Designing a minibinder against holo-[acyl-carrier-protein] synthase

The target was holo-[acyl-carrier-protein] synthase from Halanaerobium.

Target sequence: MIIGTGVDIVKNNRIKVLIQKYEAHFLEKVYTKAEISYCQAKKDYAASFAARFAAKEAVLKALGTGMRNNSWQEIEILNNQLGKPEISLFGKTKTRATELKISNIFLSIAHEKEYSIAQVIMEGVK

Starting binder sequence: DELARIIRAGERALRIAEREDLDPDDVFARLARAYDADDEAWNEMFMAYNRAVDVGSPEETKRALIAEGRRVLARLRRRQ

Structure prediction before any mutation:
């Protein structure tokens, strides 16, 4: 049964501006080292970071918790061997998902030149 | 000591944000840097920025950031 859903849209340029003005420190506050390594290697690195930020926001919306006491790095989006982006949860965010009895997390990402969008569906038992 | 440094940096960043014609991204960057060593304060600033930039004009976003920066500063002063 669906426990929660979330969707978020992010302007790619907003992420680019934050990286330019706040530099690597912004990235280290929001992304894991693995995410940074992956996204920085992309030609359109801003879209890659924006998509993952949208995914993190969508996860929080699906959980219904917002970003209190949690770290953005507790939500990690990496591509599997087939190139499909997948979500891993850690820390307090993972504990919250376990409390809600979430068993599966589905992610879809789309982007174009200006925007990135992510949708999350969380499935589990009540 | 560390808390005192963060408080002074926050006070300076707020004064600059109130006196100068900065865009909202610059206001955020200054406040975020000021509160950088306190994870809770930083995250509160980022959440305020992330929420405001989606719905407000640049001026509304700046006002929201300054207001949140003041609230964060007040909380830090209570810990002092």
């Amino acid at each position: 049964m669906i426990i929660g859903t979330g969707v978020d849209i992010v302007k790619n340029n907003r992420i680019k501006v934050l990286i330019q003005k706040y530099e690597a420190h912004f990235l280290e506050k929001v992304y894991t080292k693995a995410e940074i390594s992956y996204c920085q290697a992309k030609k359109d690195y801003a879209a890659s970071f924006a998509a993952r930020f949208a995914a993190k926001e969508a996860v929080l919306k699906a959980l219904g918790t917002g970003m209190r006491n949690n770290s953005w790095q507790e939500i990690e989006i990496l591509n599997n061997q087939l190139g499909k982006p997948e979500i891993s949860l850690f820390g307090k965010t993972k504990t919250r998902a376990t409390e809600l009895k979430i068993s599966n997390i589905f992610l879809s990402i789309a982007h174009e030149k200006e925007y990135s969008i992510a949708q999350v569906i969380m499935e589990g038992v009540k | 000591d560390e808390l005192a440094r963060i408080i002074r940096a926050g006070e300076r960043a707020l004064r600059i944000a109130e006196r100068e014609d900065l865009d909202p991204d610059d206001v955020f960057a200054r406040l975020a840097r000021a509160y950088d060593a306190d994870d809770e304060a930083w995250n509160e600033m980022f959440m305020a920025y992330n929420r405001a930039v989606d719905v407000g004009s640049p001026e509304e976003t700046k006002r929201a950031l300054i207001a949140e920066g003041r609230r964060v500063l007040a909380r830090l002063r209570r810990r002092q």

Every structure and every effect on binding described here was predicted by computation, and none was measured.

The first variant, A32F, came out behind in the prediction, so the starting design remained the baseline, the one to beat. The binder's A32, in its second helix, had rested against target Y22 and hydrogen-bonded to it through the backbone. With phenylalanine there, the binder could not be placed reliably on the target. An alanine at an interface can mark a tight space, and this one probably had no room for a ring.

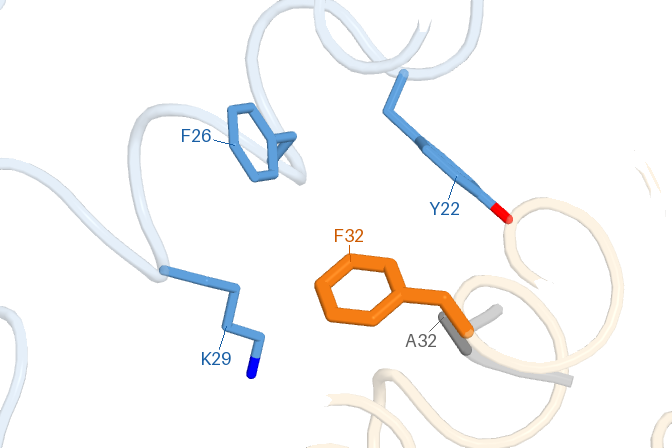
A32F is shown with target Y22, F26 and K29, with the old side chain in gray, the new one in orange and the target's residues in blue. Throughout, dashed lines are the polar contacts of just the one model drawn; the description keeps to bonds found in a majority of the models.

R33F + F46L also fell behind the baseline. Binder R33 had leaned on target Y22 and hydrogen-bonded to the backbone of target K21, whereas F33 only grazed Y22. In the binder's third helix, L46 still met target F26, F53 and W72 but no longer reached V30 as the phenylalanine had. Binder W42 also lost its hold on target Y22. A less well filled hydrophobic patch may have contributed, but either mutation could have done the harm.

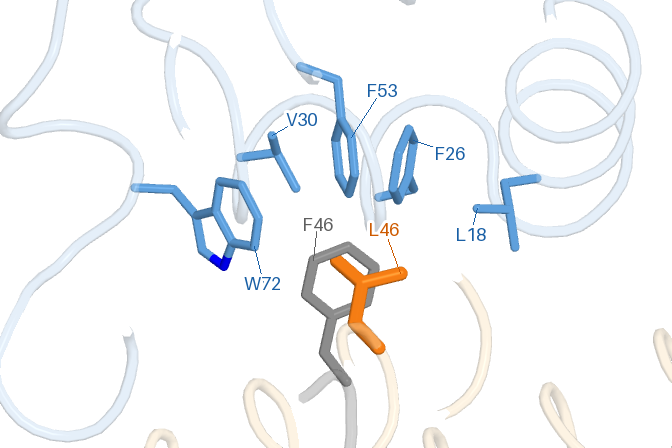
F46L is shown among target L18, F26, V30, F53 and W72.

A29I came out ahead in the prediction and became the new baseline. The alanine, in the binder's second helix, had scarcely reached target Y22. Isoleucine lay against both K21 and Y22 of the target, and the neighboring binder F28 gained contact with Y22 as well. A tyrosine ring and the carbon stem of a lysine both offer nonpolar surface, and covering it probably outweighed the losses elsewhere, which included a hydrogen bond from binder N50 to target E57.

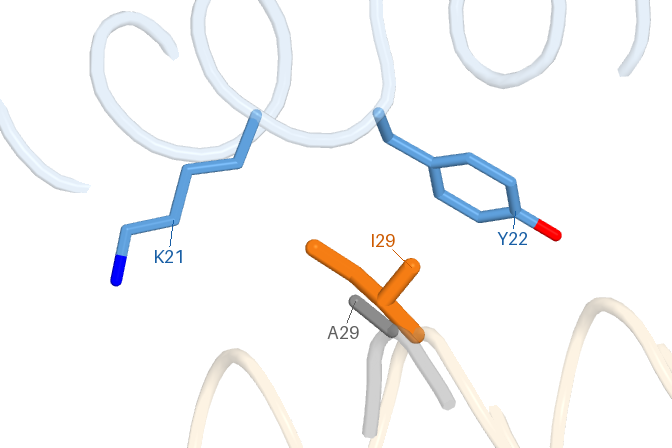
A29I is shown beside target K21 and Y22.

With W42E, the design dropped far behind. The tryptophan, in the binder's third helix, had hydrogen-bonded to target Y22 and pressed against target K29, while the glutamate variant gave no dependable model of the complex. An acid near a lysine can look attractive, but glutamate has neither the broad face of an indole ring nor its hydrogen-bond donor, and those were probably worth more here than a charge.

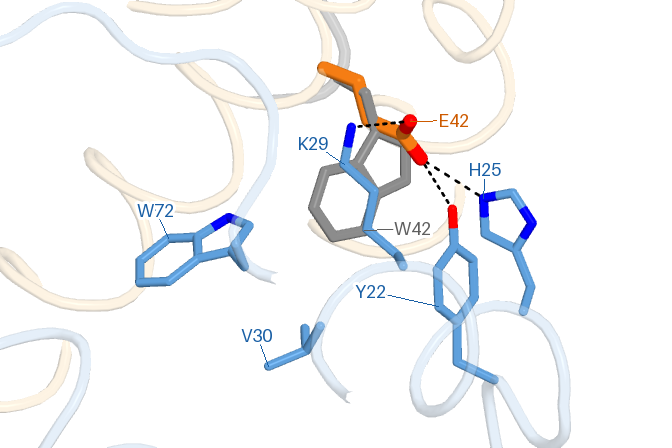
W42E is shown with target Y22, H25, K29, V30 and W72.

D39M + M47V finished level with the baseline and was not kept. Both positions lay in the binder's third helix. M39 exchanged the aspartate's salt bridge to target K29 for packing against target K29 and N69, while V47 touched target M67 just as the methionine had. The salt bridge looked replaceable, although opposing effects of the two mutations could have cancelled.

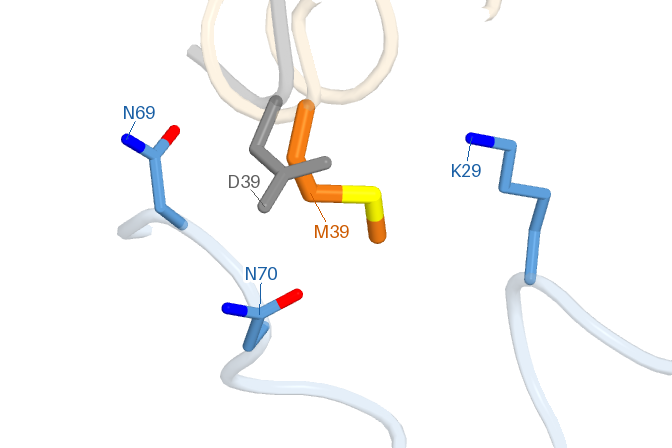
D39M is shown near target K29, N69 and N70.

D25L made no real difference to the prediction, and the baseline stood. In the binder's second helix, the aspartate had touched target V17, and leucine extended that contact to target L18 and K21. Meanwhile, binder Y49 lost contact with target R14. Leucine seemed chemically suited to this largely nonpolar stretch of target helix, yet wider contact did not by itself make a better design.

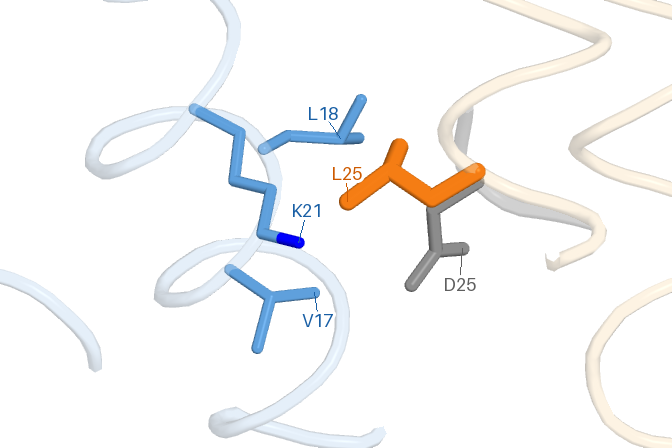
D25L is shown alongside target V17, L18 and K21.

The variant R30E tied with the baseline and was set aside. Neither arginine nor glutamate at this position in the binder's second helix made lasting contact with the target, although a backbone hydrogen bond from binder A32 to target Y22 reappeared. Even a charge reversal was tolerated, presumably because the side chain lay outside the interface.

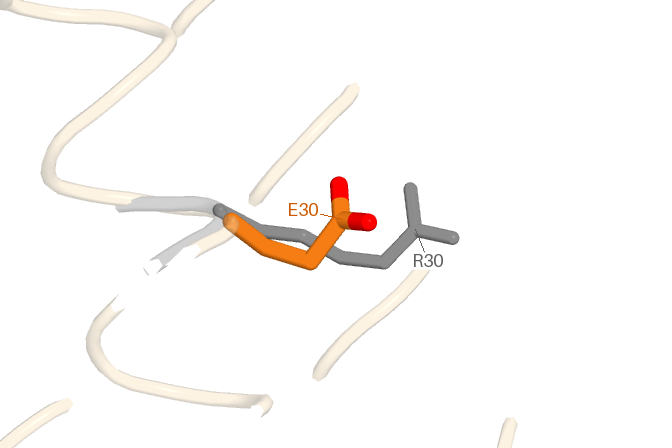
R30E is shown with no target residue close enough to be drawn.

F28K + R33Y landed far behind in the prediction. Binder F28 had nestled against target L18 and Y22, and binder R33 against Y22. The variant could not be positioned with confidence, so there were no new contacts to read. Putting a charged lysine where a ring had covered nonpolar surface was a plausible cause, since burying a charge is costly, but the tyrosine may have shared the blame.

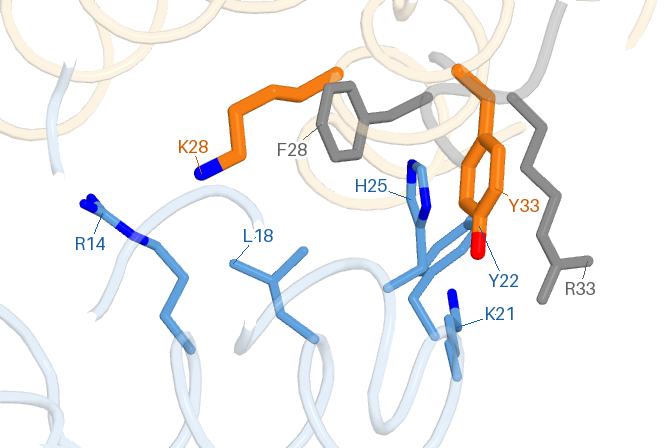
F28K and R33Y are shown with target R14, L18, K21, Y22 and H25.

D36L came out neither ahead nor behind, and was not carried forward. From the loop between the binder's second and third helices, D36 had made a hydrogen bond to target H25, along with a salt bridge and a backbone hydrogen bond to target K29. Leucine lay against the same residues without those polar links. Nonpolar contact apparently served about as well at this spot.

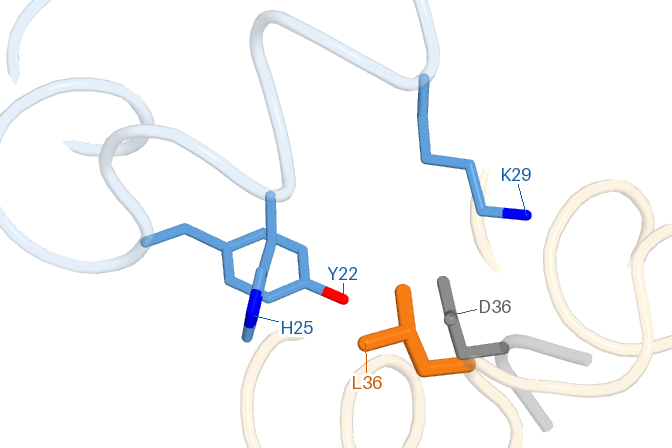
D36L is shown next to target Y22, H25 and K29.

I16V left the prediction essentially unchanged, so the baseline kept its isoleucine. This position belonged to the binder's first helix, and neither side chain engaged the target in any sustained way. Removing a single carbon there seemed to be something the fold could absorb.

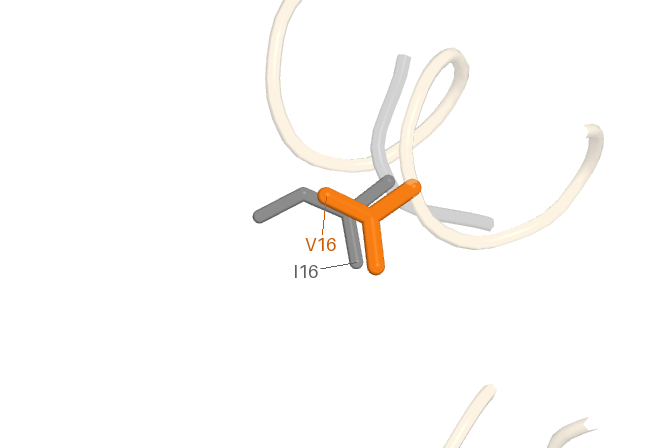
I16V is shown in close-up, with no target residue near enough to appear.

I29V ran even with the baseline, which again stayed as it was. Valine preserved the isoleucine's contacts with target K21 and Y22. Read together with A29I, this suggested that binder position 29 benefited from a branched nonpolar side chain larger than alanine, and that valine was already large enough.

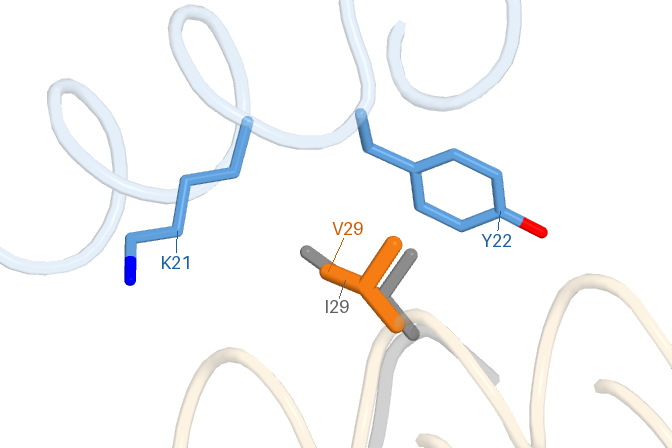
I29V is shown with target K21 and Y22.

The prediction for M47N was also about level, and the mutation was not adopted. Binder M47 had rested on target M67, whereas asparagine merely brushed target W72. Since giving up the contact between the methionines had no evident cost, it had probably contributed little.

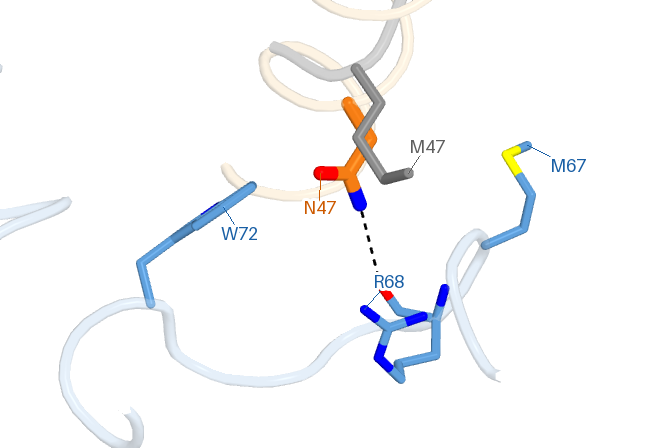
M47N is shown near target M67, R68 and W72.

D36E + M47G moved ahead in the prediction, and both mutations joined A29I in the baseline. Binder E36 kept the hydrogen bond and packing with target H25 and the backbone hydrogen bond to target K29. It lost the salt bridge to K29 but gained a hydrogen bond to target Y22. Binder G47 had no persistent target contact, and farther along that helix D54 formed a salt bridge with target K11. Glutamate's extra reach may have helped, as may the removal of a bulky methionine, but neither mutation was tested alone, so the credit belonged to the pair.

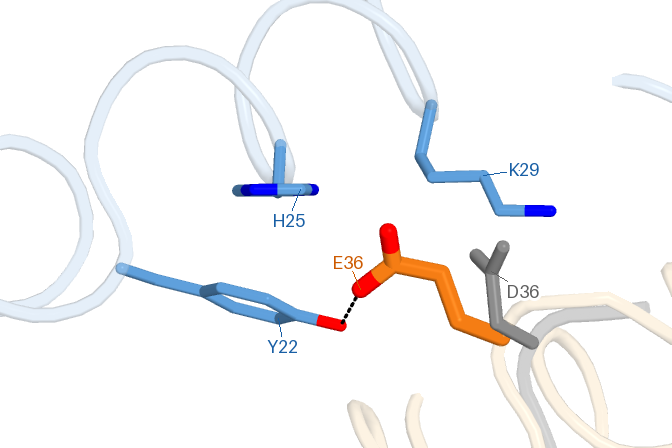
D36E is shown beside target Y22, H25 and K29.

D23E drew level with this new baseline and was not retained. In the loop before the binder's second helix, D23 had formed a salt bridge with target K21, while glutamate found no regular partner. Binder D25 paired with that lysine instead, which may have made up the difference. Elsewhere, binder N50 gained a hydrogen bond to target R14, and binder D54 let go of target K11.

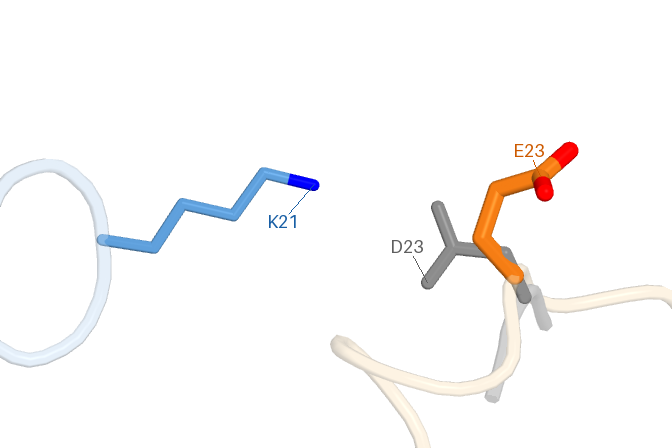
D23E is shown with target K21.

R33E put the design behind the baseline. Glutamate still lay against target Y22, as arginine had, and binder F46 even gained contact with target L18, so the contacts did not explain the result. One possibility was that another acid sat poorly in a part of the binder already rich in them, including the nearby E36.

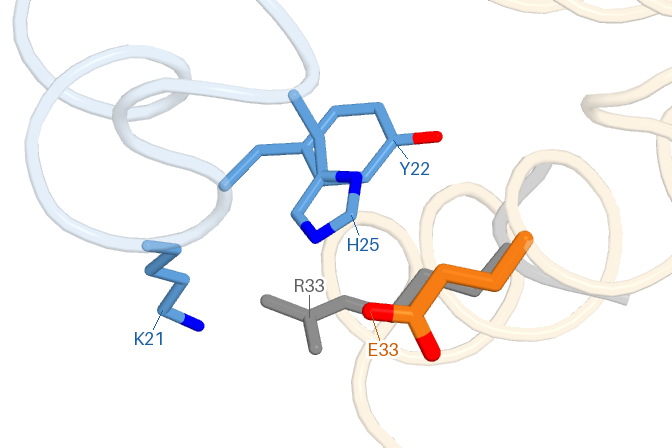
R33E is shown next to target K21, Y22 and H25.

With D25V, the design came out ahead, and the mutation entered the baseline. Valine kept the aspartate's contact with target V17 and added one with target K21, while binder D23 lost its salt bridge to that lysine. Nonpolar character alone was an incomplete explanation, because leucine had reached these residues too and had only tied. Valine's compact shape may have fitted better, though the two mutations were made on different baselines.

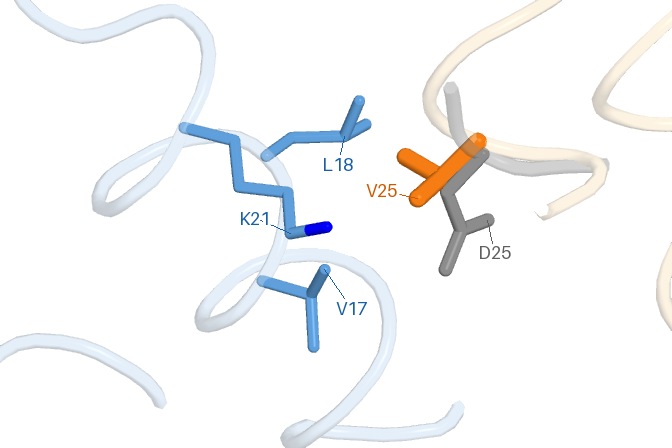
D25V is shown alongside target V17, L18 and K21.

W42Y trailed far behind in the prediction. Tyrosine still touched target Y22 and K29 and also met target W72, but it lacked the tryptophan's hydrogen bond to Y22 and its contact with target V30. Other contacts rearranged too: among the losses, binder F46 parted from target V30 and binder Y49 from target L18. An aromatic ring was evidently not enough, and the site seemed to depend on the size of the indole and the placement of its donor.

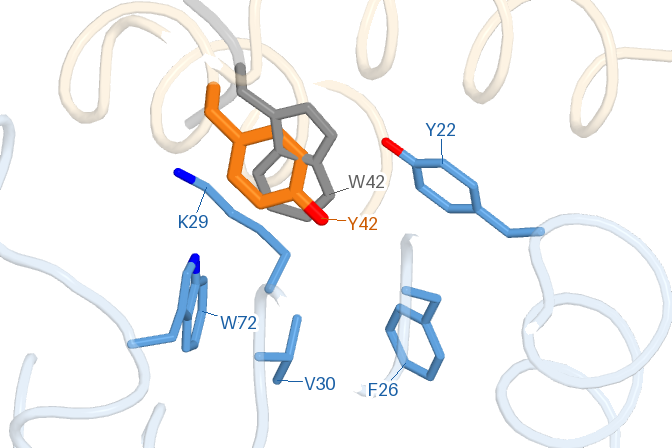
W42Y is shown among target Y22, F26, K29, V30 and W72.

W42R likewise came out far behind. In place of the tryptophan's fit against target Y22, K29 and V30, there was no trustworthy arrangement of the complex at all. Arginine is large and can donate hydrogen bonds, but it is flexible and would bring a positive charge near target K29. With an acid, a base and another aromatic all faring badly, the likeliest common cause was the loss of the indole itself.

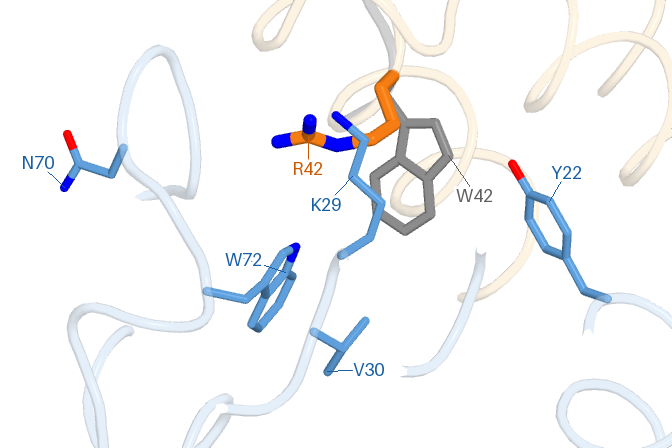
W42R is shown with target Y22, K29, V30, N70 and W72, with the variant laid onto the earlier design's pose.

F28Y + N43D fell far behind the baseline. Binder Y28 kept the phenylalanine's contacts with target L18 and Y22. In the third helix, binder N43 had touched target M67 and hydrogen-bonded to target W72 and to the backbone of target R68 and N70, and aspartate held none of these. The binder also shifted on the target, losing the backbone hydrogen bond from its R33 to target Y22. An amide can donate hydrogen bonds to backbone carbonyls and a carboxylate cannot, which made N43D the likelier cause, although no variant separated the two.

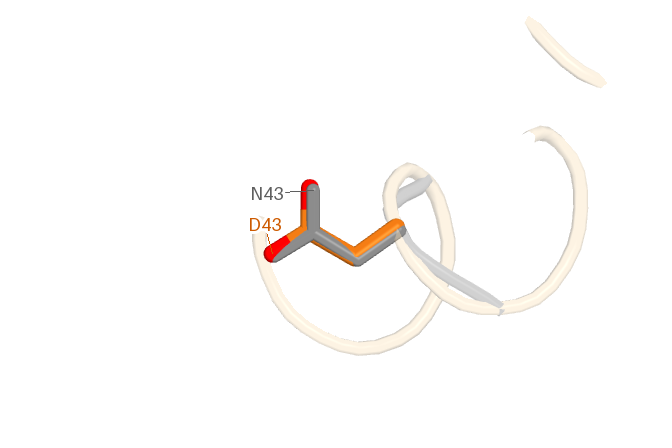
N43D is shown with the old binder laid onto the new pose and no target residue close enough to be drawn.

The best design overall carried D25V + A29I + D36E + M47G. It came out far ahead of the starting design in the prediction, and its interface was modelled with confidence.

Final binder sequence: DELARIIRAGERALRIAEREDLDPVDVFIRLARAYEADDEAWNEMFGAYNRAVDVGSPEETKRALIAEGRRVLARLRRRQ

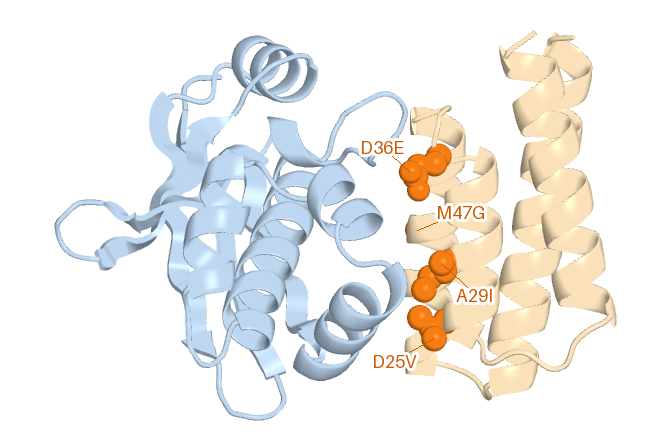
The whole final complex is shown with the target in pale blue, the binder in pale orange and the side chains that differ from the start as orange spheres.

The predictions favored a binder whose third helix covered the target's aromatic surface. The clearest preference was for tryptophan at binder position 42, against target Y22, K29 and V30. Binder F46, among target F26, V30, F53 and W72, and the amide of binder N43, bonded to the target's loop backbone, also appeared worth keeping, though each was changed only alongside another mutation. Binder Y49, N50 and V53 extended the interface toward target R14, L18 and F53 but were never varied.

Along the binder's second helix, the predictions favored closely fitting cover for target V17, L18, K21 and Y22. That meant valine at 25, isoleucine or valine at 29, a small alanine at 32, arginine at 33 and probably phenylalanine at 28. Glutamate at binder position 36 and glycine at 47 were favored as a pair, while positions 16, 23, 30 and 39 tolerated the changes tried.

The things to avoid in the binder were replacing W42, putting a bulky ring at 32, placing an acid at 33 and, less certainly, introducing charge at 28 or 43. Salt bridges to the target's lysines could often be given up without a predicted penalty, so a snug fit around target Y22 and well-placed hydrogen bonds seemed to matter more than matching charges.